The target is a polymerase beta nucleotidyltransferase domain-containing protein from Bacillota.

Target sequence: MNEAENIINEIKEKLIDTINPKAIILFGSTAKNDNDENSDIDLLIIWDGVEDLNNVQRRIKLREIIGFVNKPLDILTYTSDELKQVIKDDRSFTATIIKEGKIIYG

Starting minibinder sequence: MASLEEVLKKAEKVAEKVSEIVGGKPELKVEREEPIKGEPVEVEDPNYLVIVDPENNISAVLYKQRIENKLYVHGYLFLDGYLVKLRIRFRLEQ

Modelled complex:
Amino acid sequence: MNEAENIINEIKEKLIDTINPKAIILFGSTAKNDNDENSDIDLLIIWDGVEDLNNVQRRIKLREIIGFVNKPLDILTYTSDELKQVIKDDRSFTATIIKEGKIIYG
Amino acid sequence: MASLEEVLKKAEKVAEKVSEIVGGKPELKVEREEPIKGEPVEVEDPNYLVIVDPENNISAVLYKQRIENKLYVHGYLFLDGYLVKLRIRFRLEQ
Repeated sequence: MNEAENIINEIKEKLIDTINPKAIILFGSTAKNDNDENSDIDLLIIWDGVEDLNNVQRRIKLREIIGFVNKPLDILTYTSDELKQVIKDDRSFTATIIKEGKIIYG
Repeated sequence: MASLEEVLKKAEKVAEKVSEIVGGKPELKVEREEPIKGEPVEVEDPNYLVIVDPENNISAVLYKQRIENKLYVHGYLFLDGYLVKLRIRFRLEQ
């Protein structure tokens, strides 16, 4: 198991234990098994929180939950309702992530 | 709906402002995606740079991440019907 896989598993476990998101999707170069150790980890997290957090606050909260990781980490997050909105165009970036990304939870 | 050229100009202006704050040279990657409206929030953590302008459909949350001798400032901007991945990376001076 390579270093990126260990980090991704740690993130996954933290998120499941704290918020239990609806889905976690890995995308970008790491999802394609790129061997470049300088590659970002890119995650799409579908989170239907019952809290009164907006999209900006959810992005911040997720990084607080995950904490320090020793690789560049990019987080994109939507609620189920926001997801429906952004994938109405099936050529959208998020629609592509759903089609081509690696579902690691959900 | 704004053209891709117009979106790139706005994204570059945001990236220049970020670069003035944190240094480095911005890298931008534009993707198609309908904007999610952002709302202003107060953020006291200096590792975040949050830019929200709902009247102009700008919403960005950027995170400053230090890994060894490198600094990354990266995140996503929702901007005029596009999603822009912004990344600034530079080596910390000794």

Every structure here, and every gain, loss or lack of change, is a computed estimate rather than a measurement.

## Round 1

What does E31Y + L79I do, when the binder's first strand lays E31 against target F93 and its L79 makes no lasting contact?

The pair is predicted to be advantageous and becomes the parent, the design that further substitutions build on. Y31 still meets target F93, while I79 stays off the interface. An aromatic ring may suit that neighbor better than a carboxylate, though either substitution could be responsible.

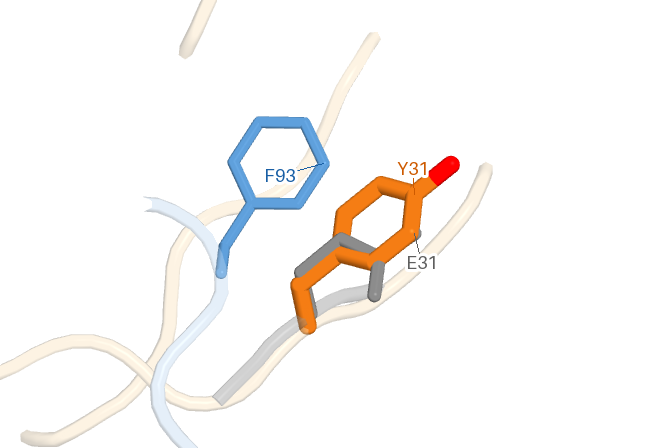
E31Y beside target F93, with the old side chain gray, the new one orange and target residues blue. Each close-up shows one of several predicted models, with close polar atoms joined by dashes; a bond that most other predictions lack is treated as absent in the text.

## Round 2

Binder I36 rests on target N55, Y78, E82 and V86, binder Y76 lies along target D74, I75 and L76, and binder R87 pairs with target D40. How does I36Q + Y76F + R87K fare?

It is predicted to be damaging. K87 keeps the salt bridge and F76 reaches target F27 and R59, but Q36 lets go of target E82 and V86. Poorer hydrophobic packing from the loop is one possible cause.

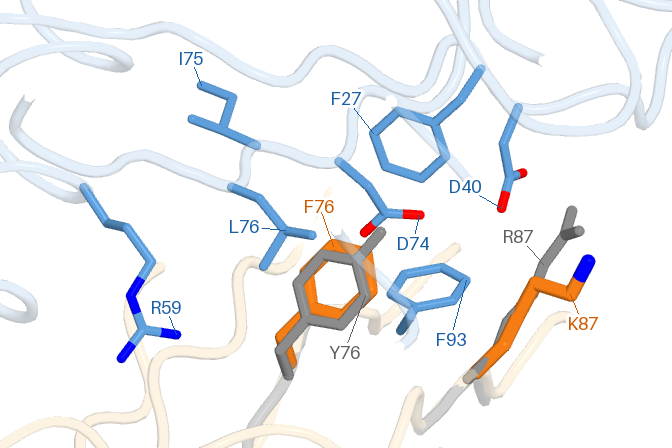
Y76F + R87K near target F27, D40, R59 and D74.

## Round 3

The binder's fourth strand sets F78 against target Y78. What happens with F78L?

The prediction is a damaging change. L78 holds no steady contact, suggesting that leucine lacks the ring's reach and flat surface.

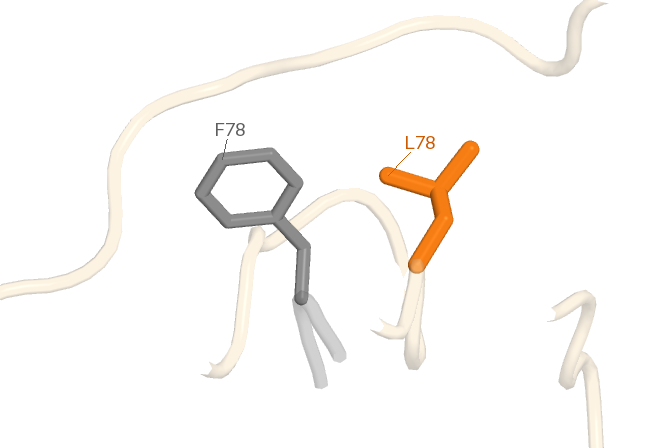
F78L, with the old binder laid onto the new pose and no target residue near enough to draw.

## Round 4

What about Y63N + Y72P + Y76L, replacing binder tyrosines that touch target R63, P72 and the D74 to L76 strand, respectively?

Together they are predicted to be severely damaging. The binder can no longer be placed reliably, so its contacts cannot be read. Lost aromatic surface and a proline interrupting a strand are both plausible causes.

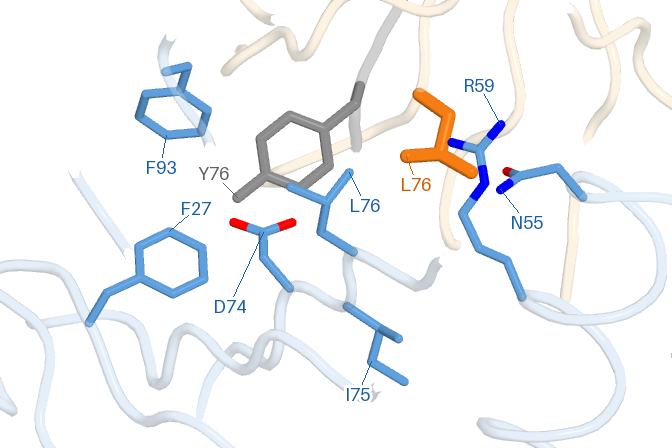
Y76L near target F27, D74, I75 and L76, with the variant laid onto the earlier design's pose.

## Round 5

In a binder loop, E33 hydrogen bonds to target Y78 and T94 and the backbone of F93 and T94, while leaning on target V86. Binder E34 grazes target Q85 and V86, and binder E39 grazes target N54. What follows from E33M + E34L + E39K?

The set is predicted to be highly damaging. No trustworthy binding arrangement emerges. Methionine cannot reproduce glutamate's hydrogen bonds, but the blame may be shared.

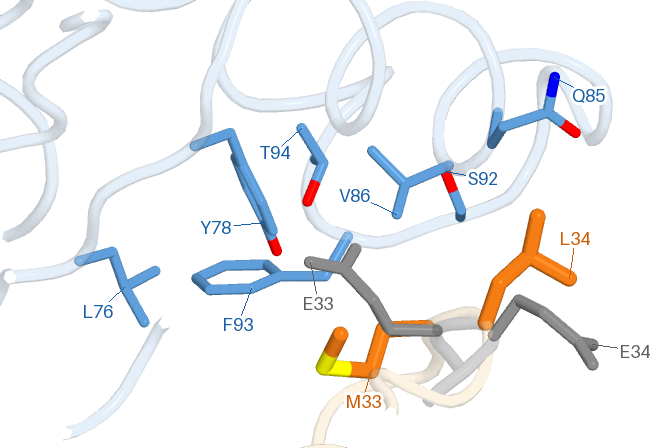
E33M + E34L near target Y78, Q85, V86 and T94.

## Round 6

Binder R66 only brushes target F68, and binder F78 still meets target Y78. Where does R66V + F78L lead?

This pair is predicted to be damaging. Neither new side chain stays in contact with the target, and the missing ring could be explanation enough, given round 3.

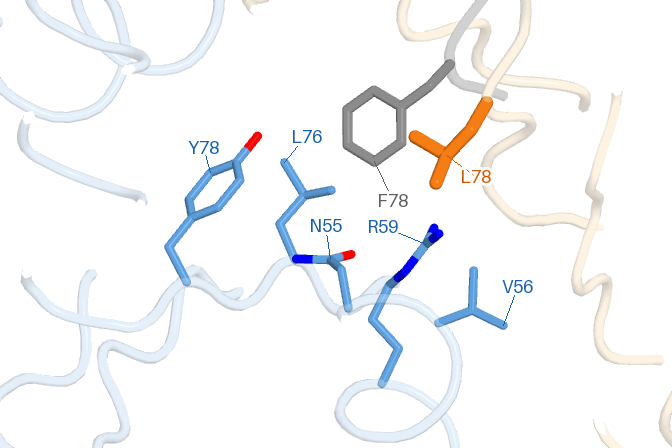
F78L near target R59, L76 and Y78.

## Round 7

What of E39L alone, at a binder loop position that hardly reaches target N54?

It is predicted to be strongly damaging. L39 makes a backbone hydrogen bond to target N54, so the contacts do not explain the loss.

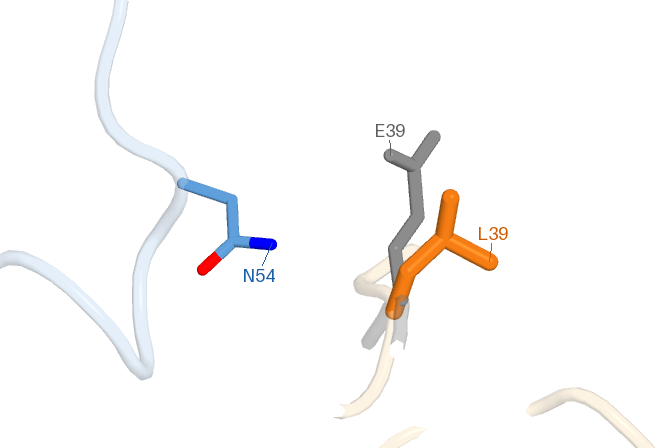
E39L beside target N54.

## Round 8

Binder E34 sits in the same loop, skimming target Q85 and V86. What does E34G bring?

The substitution is predicted to be advantageous and joins the parent. G34 scarcely meets target V86, but binder Y76 gains a backbone hydrogen bond to target R59, and binder F78 now touches target R59 and L76. Glycine's flexibility may let the fourth strand settle closer.

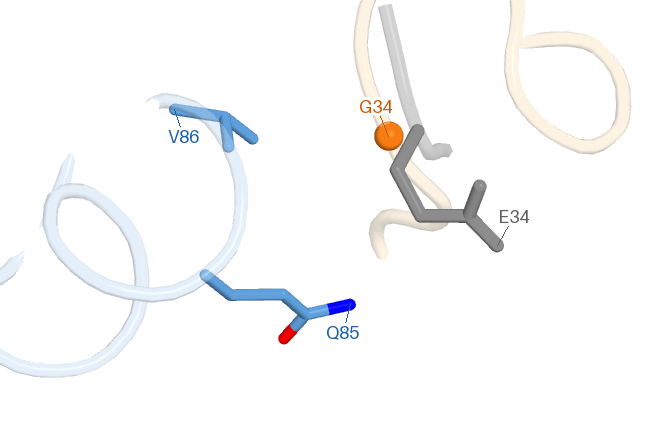
E34G near target Q85 and V86.

## Round 9

Binder E33 both packs on target V86 and hydrogen bonds around target Y78, F93 and T94. How does E33I compare?

By prediction, it is severely damaging. I33 makes only glancing contact, the hydrogen bonds vanish, and binder F78 leaves target L76 and Y78. This isolated change suggests that the glutamate anchors the region through its polar partners.

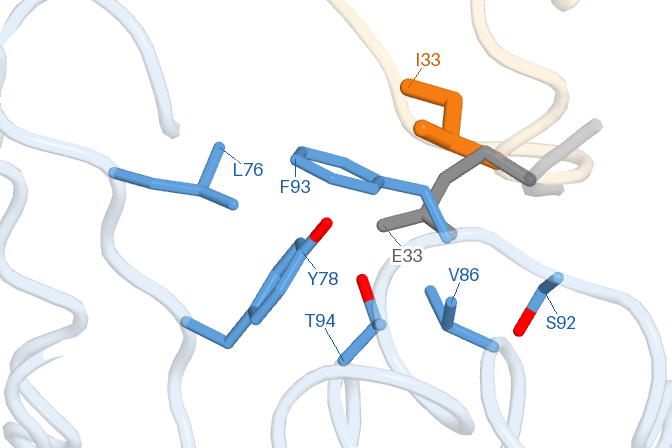
E33I among target Y78, V86, F93 and T94.

## Round 10

Next to the binder's E33 and its hydrogen bonds, R32 forms a salt bridge with target D89 and a backbone bond with target F93. What comes of R32K + E33L?

The result is predicted to be very damaging. K32 keeps the salt bridge without the backbone bond, and L33 just brushes target Y78 and V86. The lost hydrogen bonds probably matter more than the preserved charge.

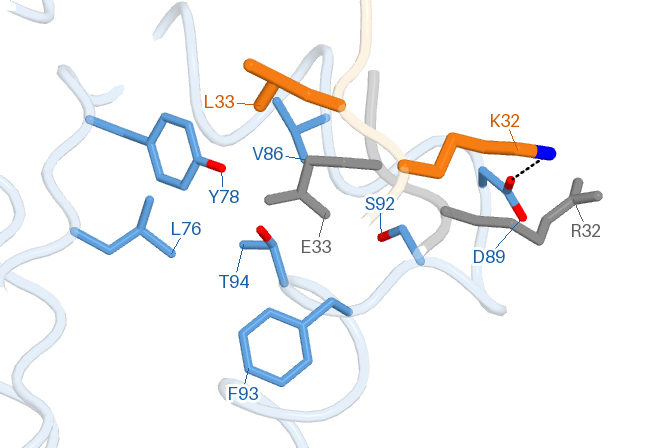
R32K + E33L near target Y78, D89, F93 and T94.

## Round 11

Consider E33D + A60V + G75H, where binder E33 bonds to target Y78 and T94, and binder A60 and G75 graze target R59 and D74, respectively. What is the effect?

The trio is predicted to be severely damaging. D33 retains the hydrogen bonds, V60 has no lasting contact and H75 hardly meets target D74, while binder Y48 and V61 lose contacts with the target helix bearing R59 and R63. The shorter acid or the added bulk may shift the binder; this round cannot say which.

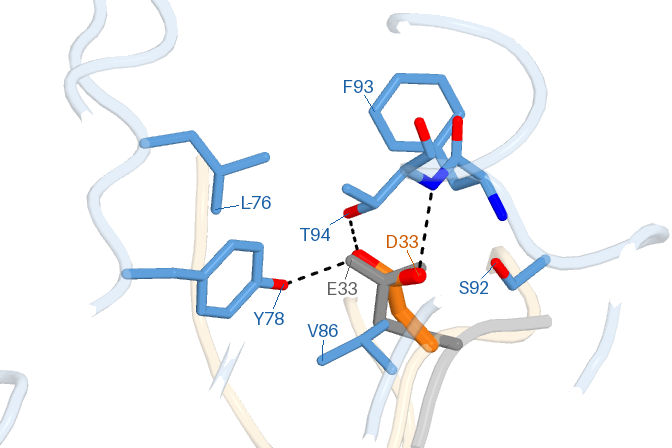
E33D among target Y78, V86, F93 and T94.

## Round 12

Binder H74 lies on target P72, L73 and D74, bonding to the backbone of L73, whereas binder L77 and F90 have no steady partners. What does H74L + L77F + F90L do?

It is predicted to be advantageous, and all three enter the parent. L74 packs on target P72 and D74 without the hydrogen bond, while F77 and L90 remain off the interface. The contacts offer no clear reason; better packing within the binder is a possibility.

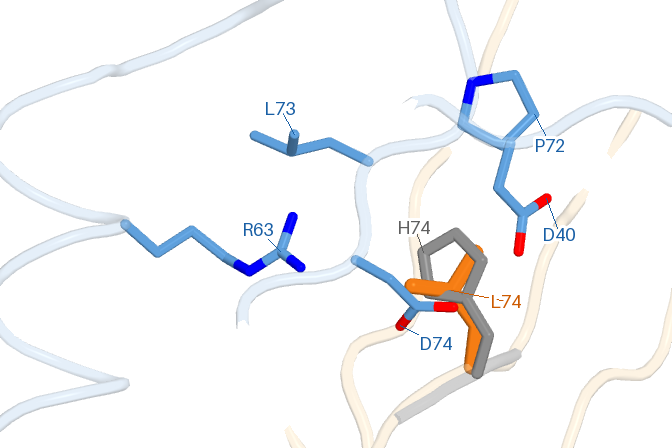
H74L beside target P72, L73 and D74.

## Round 13

Binder Q65 touches target P72 and hydrogen bonds to the backbone of target V69, K71 and L73, much as binder E33 does at target F93 and T94. How does E33F + Q65M turn out?

Prediction marks it as highly damaging. F33 touches only target Y78, and M65 only target P72. Both sets of hydrogen bonds are gone, and nonpolar packing apparently cannot compensate.

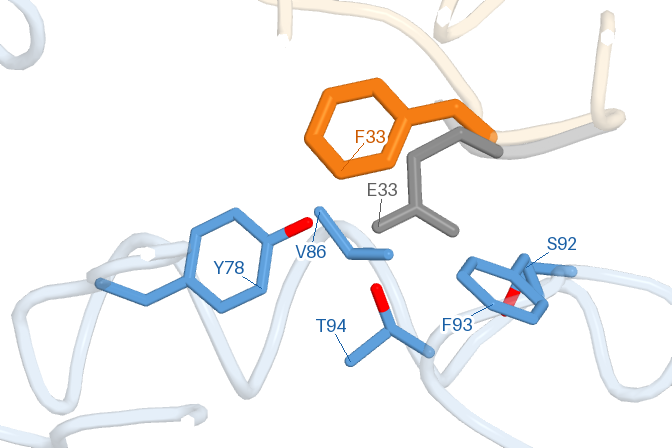
E33F near target Y78, F93 and T94.

## Round 14

Binder L74 now rests on target P72 and D74. What happens with L74S?

The substitution is predicted to be tolerated, and the parent keeps leucine. S74 hydrogen bonds to target D74, and binder K70 to target N38, perhaps offsetting the lost packing.

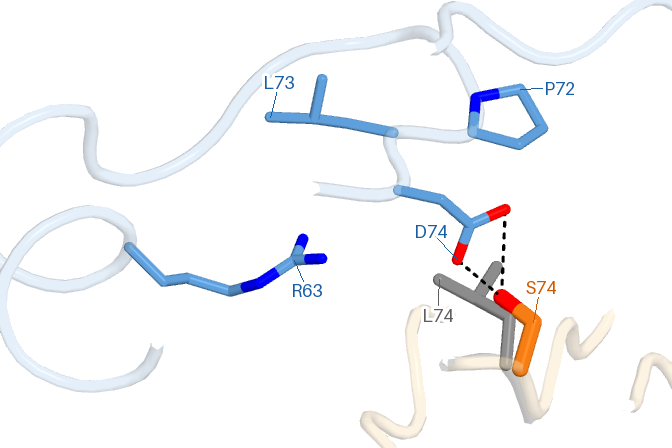
L74S near target P72 and D74.

## Round 15

And Y72W, where the binder's tyrosine lies against target P72?

This is predicted to be tolerated, with no clear gain, so it is not kept. W72 covers target P72 and also reaches target N38. Either ring seems adequate against the proline.

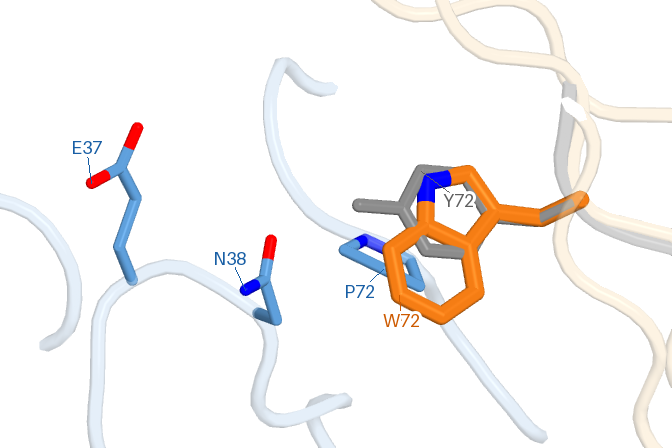
Y72W near target E37, N38 and P72.

## Round 16

With binder L74 on target P72 and D74, and binder R87 paired with target D40, what does L74E + R87N change?

The pair is predicted to be damaging. E74 forms a salt bridge with target R63 but sits close to the acidic target D74, and N87 loses its partner. Both changes plausibly fit this negative patch poorly.

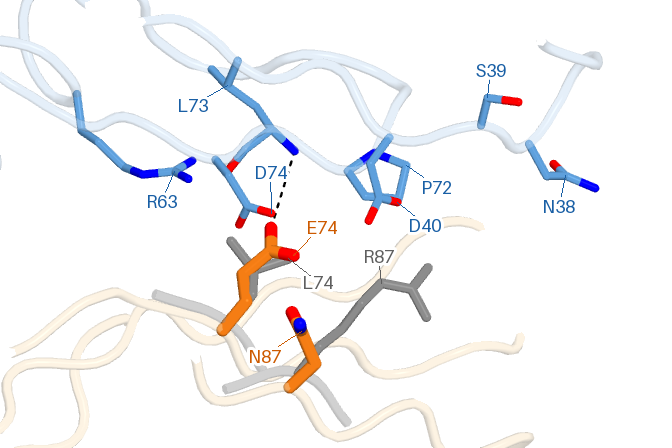
L74E + R87N near target D40, R63 and D74.

## Round 17

Binder Y31 meets target F93, binder G34 skims target V86, and binder Q65 bonds to the target backbone at V69, K71 and L73. What results from Y31V + G34I + Q65W?

The combination is predicted to be strongly damaging. V31 still touches target F93, I34 packs on target V86 and D89, and W65 spreads over target R63, F68, V69, P72 and L73, keeping only the bond to L73. The broader contact may not repay the lost hydrogen bonds or loop flexibility.

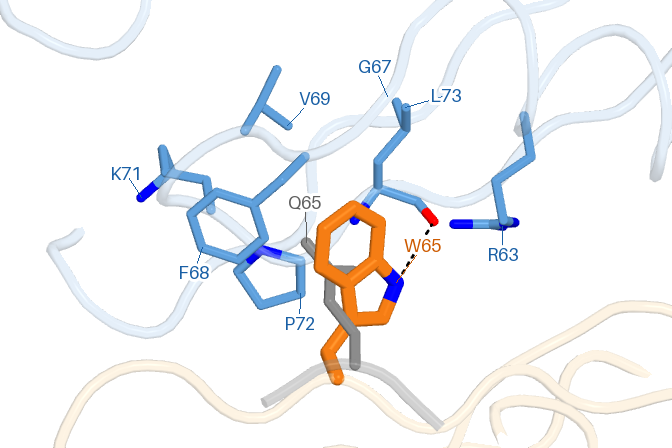
Q65W among target R63, F68, V69, P72 and L73.

## Round 18

What about Y31F + E33T + I36L? Binder Y31 touches target F93, binder E33 bonds to target Y78 and T94, and binder I36 rests on target N55, Y78, E82 and V86.

These are predicted to be damaging. F31 keeps its partner and L36 loses only target N55, but T33 makes none of glutamate's hydrogen bonds. Threonine is probably too short, though its effect is not isolated.

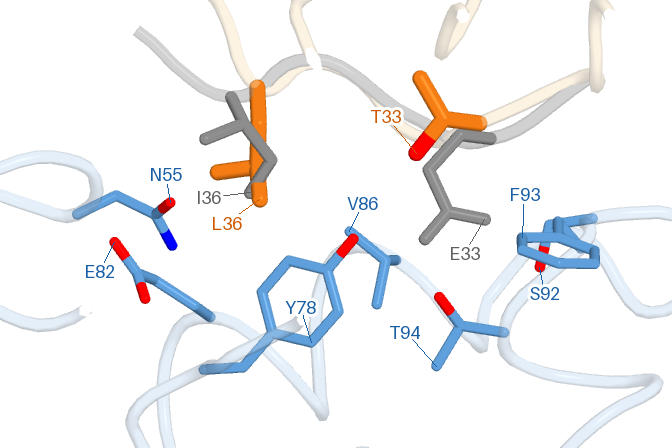
E33T + I36L near target N55, Y78, V86 and T94.

## Round 19

Binder R32 sits near target R91 and bonds to the backbone of target F93, binder E33 holds target Y78 and T94, and binder L74 lies on target P72 and D74. What does R32H + E33L + L74P do?

It is predicted to be severely damaging. H32 and L33 lose the hydrogen bonds, binder P74 touches only target D74, and binder Y76 loses a bond to target D42. Losing the glutamate could suffice, and proline may also distort the strand.

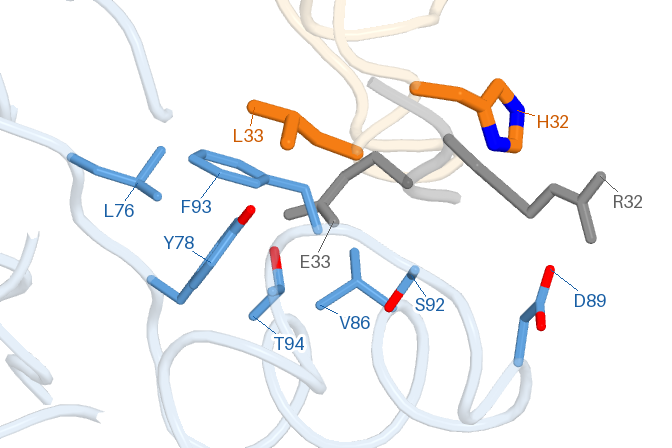
R32H + E33L near target Y78, D89, F93 and T94.

## The resulting design

The best design overall comes from round 12. It carries E31Y + E34G + H74L + L77F + L79I + F90L and is predicted to be greatly improved over the start.

Final sequence: MASLEEVLKKAEKVAEKVSEIVGGKPELKVYREGPIKGEPVEVEDPNYLVIVDPENNISAVLYKQRIENKLYVLGYFFIDGYLVKLRIRLRLEQ

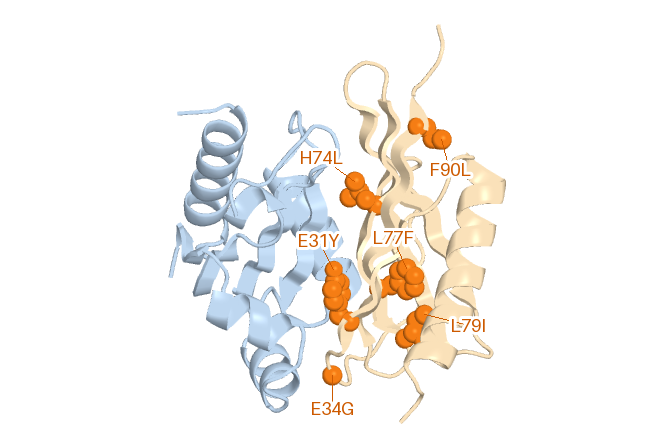
The final complex, with the target pale blue, the binder pale orange and side chains that differ from the start as orange spheres.

The predictions favor glutamate at binder position 33, bonding to target Y78, T94 and the nearby backbone; every variant replacing it fares worse. They also favor an aromatic ring at binder 78 against target Y78, glycine at binder 34 and, for unclear reasons, glutamate over leucine at binder 39.

Less directly, since the evidence comes from combined substitutions, they favor binder Q65 for the target backbone from V69 to L73, binder I36 against target Y78 and V86, and rings at binder 31, 63 and 76. Target D40, D42 and D74 appear to want positive partners, supplied by binder K85, which is never varied, and R87. Binder 72 accepts tyrosine or tryptophan, and binder 74 leucine or serine.

The predictions argue against trading the polar anchors for hydrophobic bulk and, more tentatively, against an acid beside target D74 or proline in the binder's fourth strand.